Designing a minibinder for a Lokiarchaeota Roadblock/LAMTOR2 protein

The target is a Roadblock/LAMTOR2 domain-containing protein from Candidatus Lokiarchaeota: MLNTMVEEKNITEKLETVLKRLLASNRDITIVIVTTMEGLPILSILPRGYDETRISAMVATLLSLSERTVVDMEIGVFKQIFIKGVDGYLLIFDAEPAVLAVSTTEKAKLGLVFLECERASHKISKILKK

Our starting binder is a helical miniprotein of 66 residues: DRRLALIAIILSQAYKHSIKPADAREILDKAMKRLGVTLKEVKDYLKKNADKFSAAKREYFRKVLQ

The site on the target combines a hydrophobic surface, including Ile11, Leu40, Pro41, Ile42, Pro97 and Leu128, with the acidic residues Glu7, Glu8, Glu38 and Glu52. Every structure and outcome here is a computed prediction, and nothing has been measured. Each variant mutates the best binder so far, the incumbent, and is compared with it.

We begin with R2S, in the binder's first helix. The starting design has no reliable placement on the target, so Arg2 has no contacts to describe. The calculation is indifferent, and the start remains the incumbent. Ser2 hydrogen-bonds to the backbone of target Lys130, but that apparently is not enough.

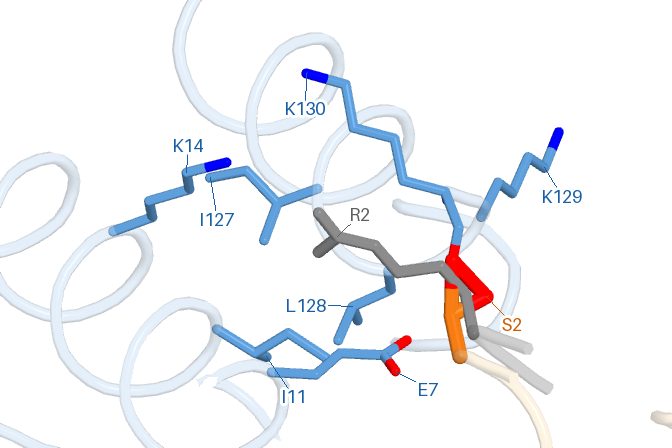
R2S near target Glu7 and Lys130, with the old side chain gray, the new one orange and target residues blue. In every panel, a dashed line is a polar contact in that particular model; only those that persist from model to model count as bonds in the text.

R2S+S12R again changes residues with no defined partners. It is strongly favored by the calculation and becomes the incumbent. Ser2 hydrogen-bonds to the target at Glu7 and Lys130, while Arg12 forms a salt bridge with target Glu8. Since R2S alone made no real difference, S12R supplies the gain in this background, perhaps by helping to position the helix.

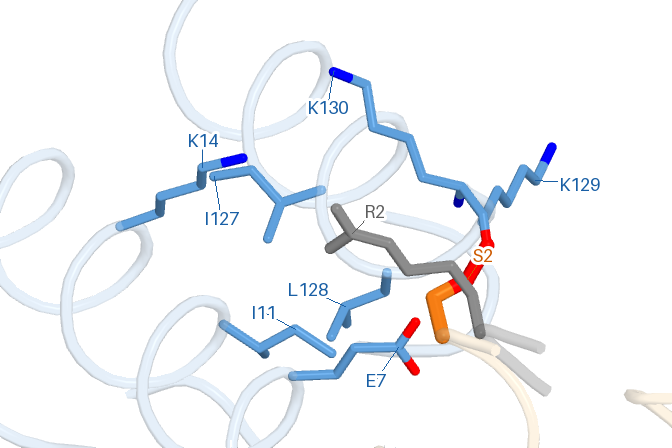
R2S among target Glu7, Ile127, Leu128 and Lys130.

A14M lengthens a first-helix alanine that only grazes target Leu40. The result is computed to be neutral, so alanine stays. Methionine does rest against Leu40, but binder Ile27 loses its contact there, which may cancel any benefit.

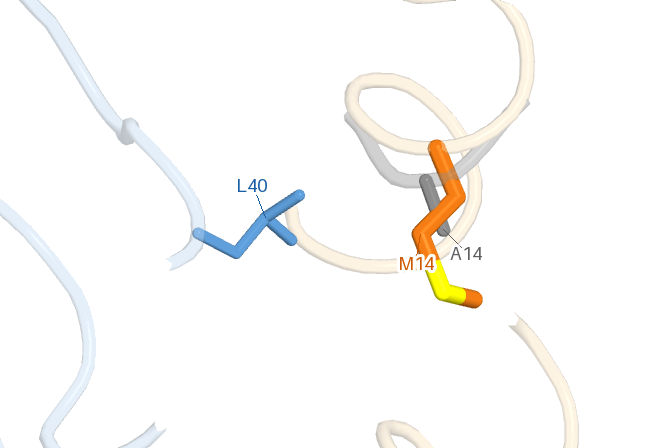
A14M beside target Leu40.

H17Q replaces a first-helix histidine that lies against target Pro41 and hydrogen-bonds to target Glu52 and Thr53. The calculation disfavors it. Glutamine merely touches Thr53, and binder Gln13 loses its hydrogen bond to the Pro41 backbone. The histidine ring probably combines packing and polar contact in a way the flexible amide does not.

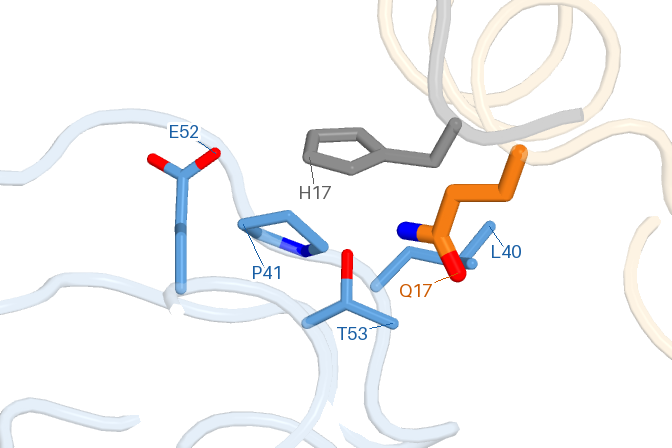
H17Q with target Leu40, Pro41, Glu52 and Thr53.

Now take A5G+L6Y+K48G. Binder Ala5 sits against target Glu7 and Glu8, Leu6 against target Pro97 and Leu128, and Lys48, in the third helix, has no lasting partner. The combination is computed to be highly favorable, and all three mutations go forward. Tyr6 keeps the leucine's contacts and adds target Ile42, while Gly5 only brushes the surface. Binder Ser2 gains hydrogen bonds, although His17 loses its bond to target Glu52. A broad ring filling a hydrophobic patch is a plausible explanation, but we cannot divide the credit.

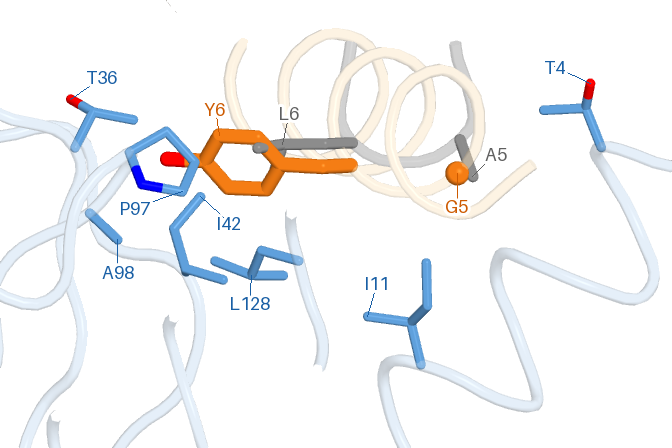
L6Y and A5G with target Ile11, Ile42, Pro97 and Leu128.

Y6E+R12S changes that tyrosine, packed on the target's Ile42, Pro97 and Leu128, and the arginine paired with target Glu8. It is strongly disfavored, and the binder docks differently. Glu6 ends up near target Glu38 and Glu96, negative against negative, and Ser12 has no stable partner. Lost packing, repulsion and the missing salt bridge could all contribute.

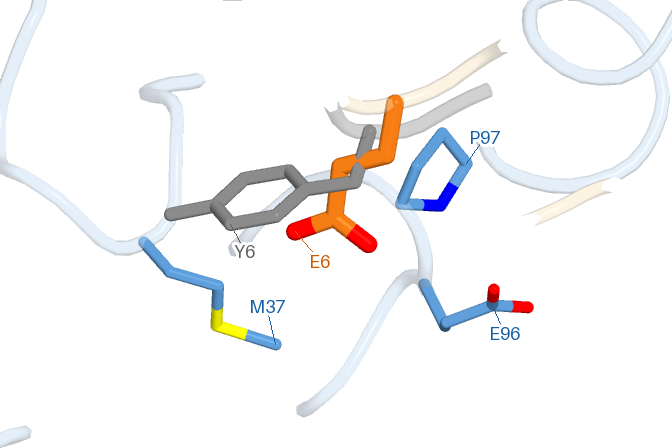
Y6E near target Met37, Glu96 and Pro97, with the incumbent superimposed on the variant.

In I10S+R12L, the outgoing residues are Ile10, which rests on target Thr36, and again Arg12 with its bridge to target Glu8. This is computed to be very unfavorable, and no reliable placement remains. The binder likely suffers from losing a hydrophobic side chain, from putting leucine beside an acid, or from both.

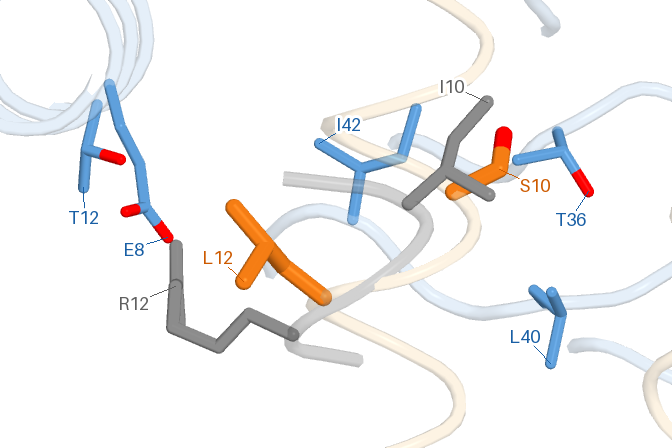
I10S and R12L with target Glu8, Thr36, Leu40 and Ile42.

I9M alters a first-helix isoleucine lying across target Glu8, Ile11 and Ile42. The calculation has no real preference, so isoleucine stays. Methionine trades Ile11 for target Leu15 and keeps the others, suggesting that either hydrophobic shape fits.

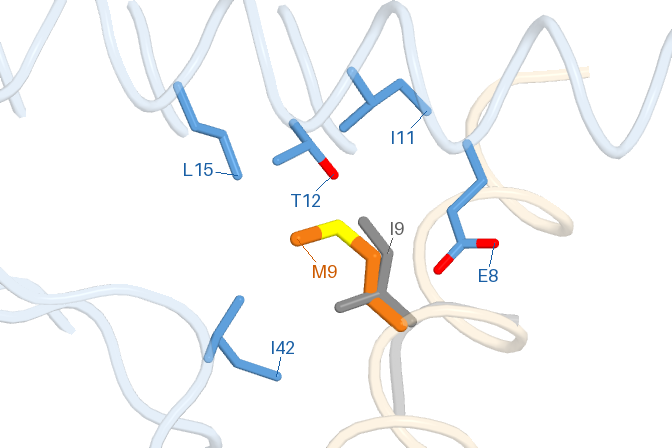
I9M among target Glu8, Ile11, Leu15 and Ile42.

With A31N we move to the second helix, where Ala31 makes no persistent contact with the target. The mutation is computed to be favorable and joins the incumbent. Asn31 hydrogen-bonds to target Glu38, presumably because its amide offers a donor that alanine lacks. Binder Ile10 also picks up target Leu40, and binder Gln13 picks up target Ile42.

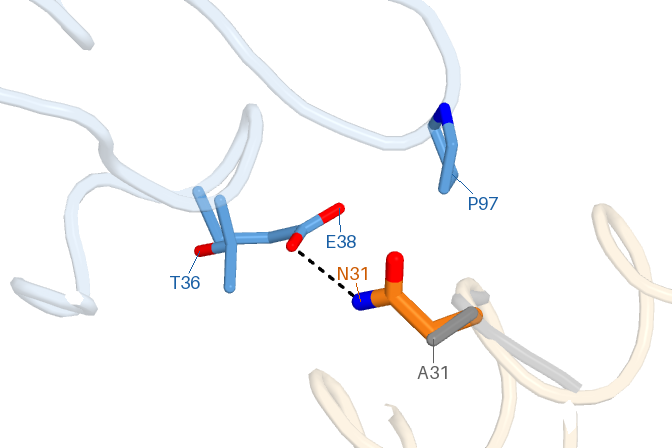
A31N with target Thr36, Glu38 and Pro97.

I10Y puts an aromatic ring where isoleucine nestles against target Thr36 and Leu40. The calculation disfavors it heavily. Tyrosine retains only Leu40, and the binder's Gln13 and Ile27 lose contacts too. The ring is probably too bulky for this spot and disturbs its neighbors.

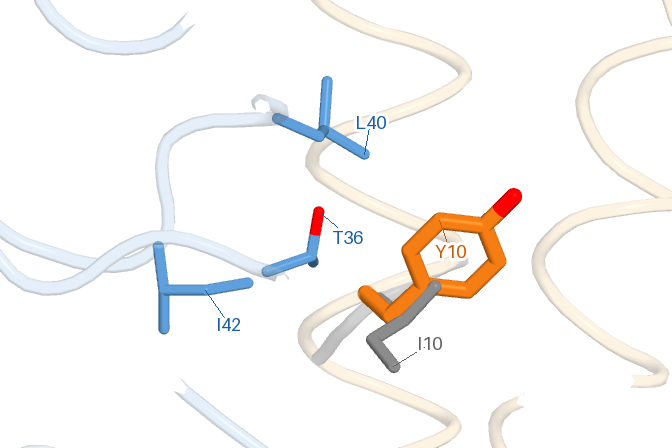
I10Y with target Thr36, Leu40 and Ile42.

I10L+I19S+R34K changes the same Ile10, the loop residue Ile19, which also touches target Leu40, and Arg34 in the second helix. That arginine lies along target Met37 and Pro97 and forms a salt bridge with target Glu38. Together they are computed to be unfavorable. Leu10 keeps its partners and adds target Ile42, but Ser19 hardly reaches Leu40, and Lys34 loses the bridge despite keeping the charge. Any of the three could be responsible.

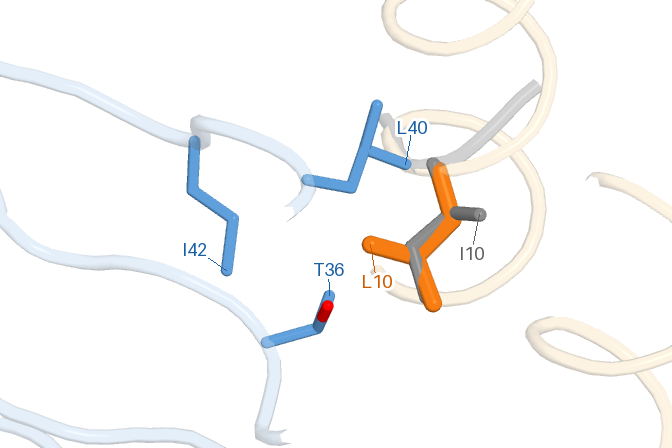
I10L with target Thr36, Leu40 and Ile42.

K30I+R34E addresses two second-helix residues that meet target Glu38, Lys30 by packing and Arg34 by its salt bridge. The pair is disfavored. Ile30 still touches Glu38, whereas Glu34 loses the bridge and sits near target Glu96. Removing positive charge and adding negative charge probably suits this acidic region poorly.

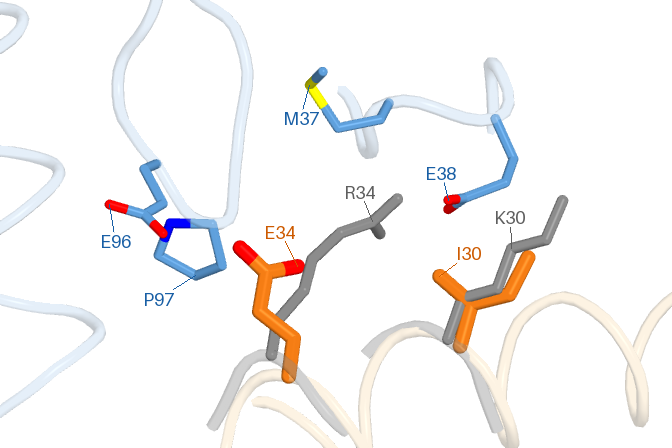
R34E and K30I with target Met37, Glu38, Glu96 and Pro97.

A14E+N31T replaces the alanine at the edge of target Leu40 and the asparagine bonded to target Glu38. It comes out unfavorable in the calculation. Glu14 lies against Leu40, and Thr31 finds no regular partner. The lost hydrogen bond is a likely cost, though a charge beside leucine may matter as well.

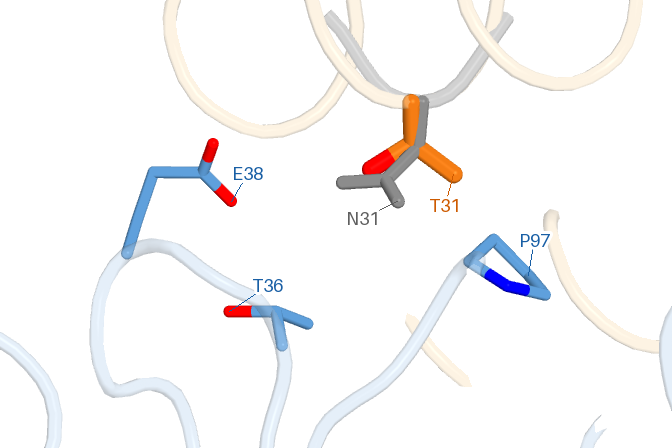
N31T with target Thr36, Glu38 and Pro97.

Y6L+I9M+H17K spans the first helix. Tyr6 and Ile9 share target Ile42, while His17 touches target Pro41 and hydrogen-bonds to target Thr53. This variant is strongly disfavored. Leu6 no longer reaches Ile42, although Met9 does. Lys17 preserves the histidine's contacts and even adds a salt bridge to target Glu52. Because I9M was neutral earlier, suspicion falls on positions 6 and 17, and the lost tyrosine packing is the more visible explanation.

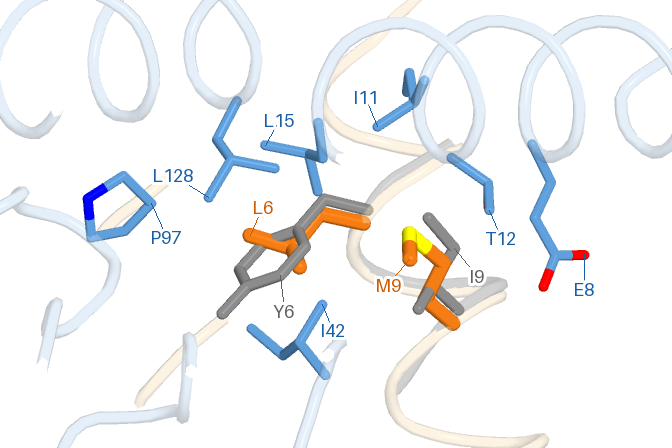
Y6L and I9M with target Ile11, Leu15, Ile42, Pro97 and Leu128.

Here is I10L by itself, exchanging the isoleucine on target Thr36 and Leu40 for its isomer. The calculation disfavors the swap. Leucine touches the same residues, so the contacts do not explain this; isoleucine's branching may simply fit better. This mutation could also account for some of the loss in I10L+I19S+R34K.

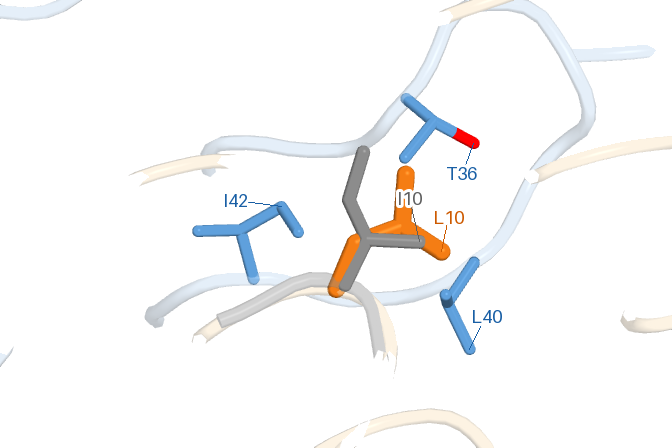
I10L beside target Thr36, Leu40 and Ile42.

In L4Y+I19L+N31L, binder Leu4 skims target Thr4, Ile19 rests on target Leu40, and Asn31 bonds to target Glu38. The set is computed to be highly unfavorable. Tyr4 has no consistent contact, Leu19 stays on Leu40, and Leu31, unable to hydrogen-bond through its side chain, just brushes target Pro97. Binder Ile9 and Gln13 also leave target Ile42, so the damage may extend beyond one lost bond.

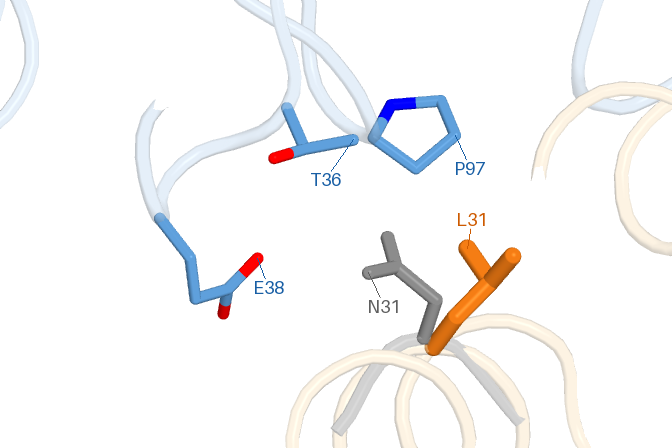
N31L with target Thr36, Glu38 and Pro97.

S2W replaces the serine that hydrogen-bonds to target Glu7 and to the target backbone at Ile127 and Lys130. It is disfavored by the calculation. Tryptophan spreads over target Glu7, Asn10, Ile11, Lys14 and Lys130 but makes none of those bonds. Extra surface apparently does not compensate for them.

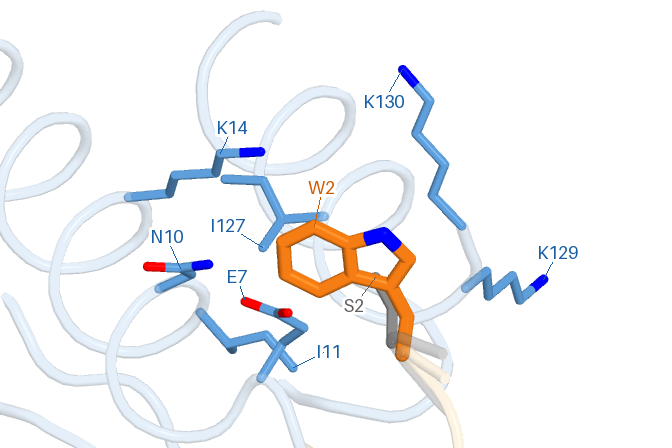
S2W among target Glu7, Asn10, Ile11, Lys14 and Lys130.

R12H changes the arginine paired with target Glu8. The outcome is computed to be essentially unchanged, and arginine stays. His12 has no sustained contact, while binder Asp1 gains a backbone hydrogen bond to target Glu7 and binder Ala8 meets target Glu8. So the salt bridge is dispensable in this background, and we should be cautious about blaming its absence for earlier losses.

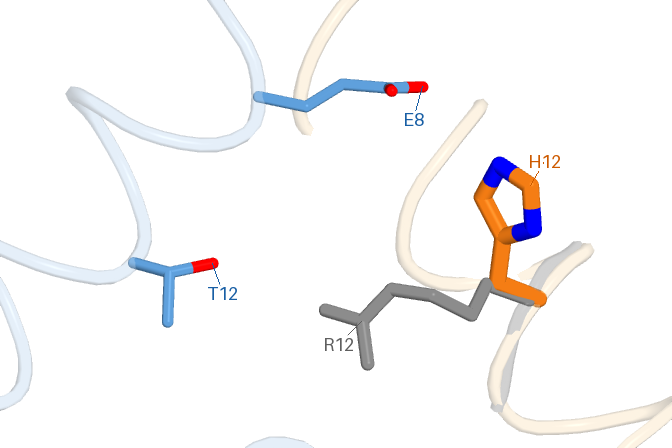
R12H beside target Glu8 and Thr12.

I10T+H17Q+N31S alters the binder's contacts with target Thr36 and Leu40, with Pro41 and Thr53, and with Glu38, respectively. The calculation finds it unfavorable. All three new side chains make only glancing contact, and the hydrogen bonds to Thr53 and Glu38 disappear. That agrees with the earlier H17Q result, though the individual costs cannot be separated.

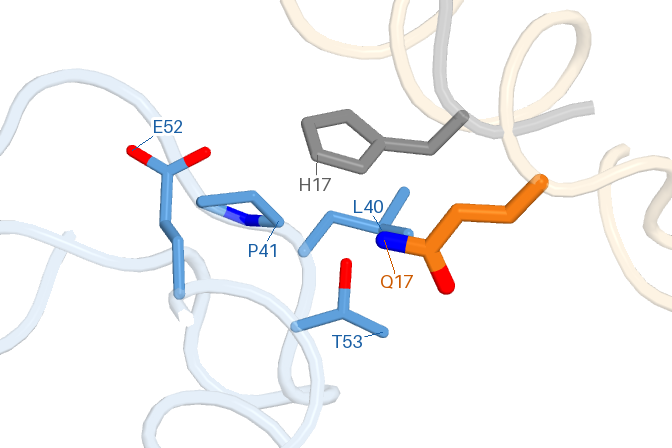
H17Q near target Leu40, Pro41, Glu52 and Thr53.

The best design is therefore the incumbent established by A31N, carrying R2S+A5G+L6Y+S12R+A31N+K48G. It is strongly favored over the start and has a confidently predicted interface: DSRLGYIAIILRQAYKHSIKPADAREILDKNMKRLGVTLKEVKDYLKGNADKFSAAKREYFRKVLQ

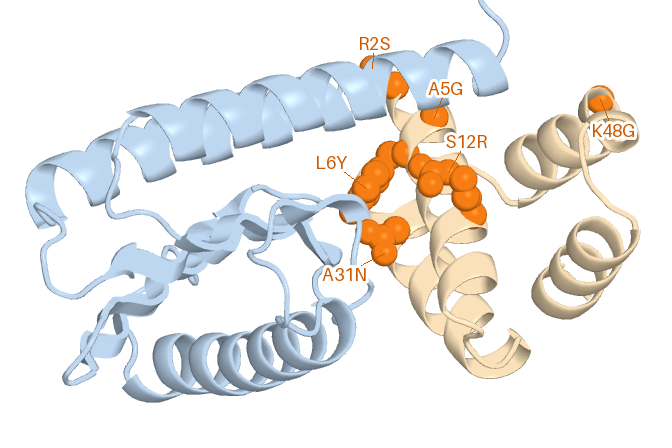
The whole final complex, with the target pale blue, the binder pale orange and side chains that differ from the start as orange spheres.

What does this target want? The predictions favor a first helix that covers its hydrophobic surface, with binder Tyr6 on target Ile42, Pro97 and Leu128, isoleucine or methionine at binder position 9, and specifically isoleucine at 10, against target Thr36 and Leu40. Binder Gln13 and Ile19 extend that coverage. At the ends of the helix, they favor a small hydrogen-bonding Ser2 by the target's C terminus and His17 by target Pro41 and Thr53, while binder position 12 accepts arginine or histidine. In the second helix, they favor Asn31 as a donor to target Glu38 and, on less direct evidence, Arg34 as its charge partner. They argue against bulky rings at binder positions 2 and 10 and, from combined mutations, against acids at 6 and 34, near the target's Glu38 and Glu96.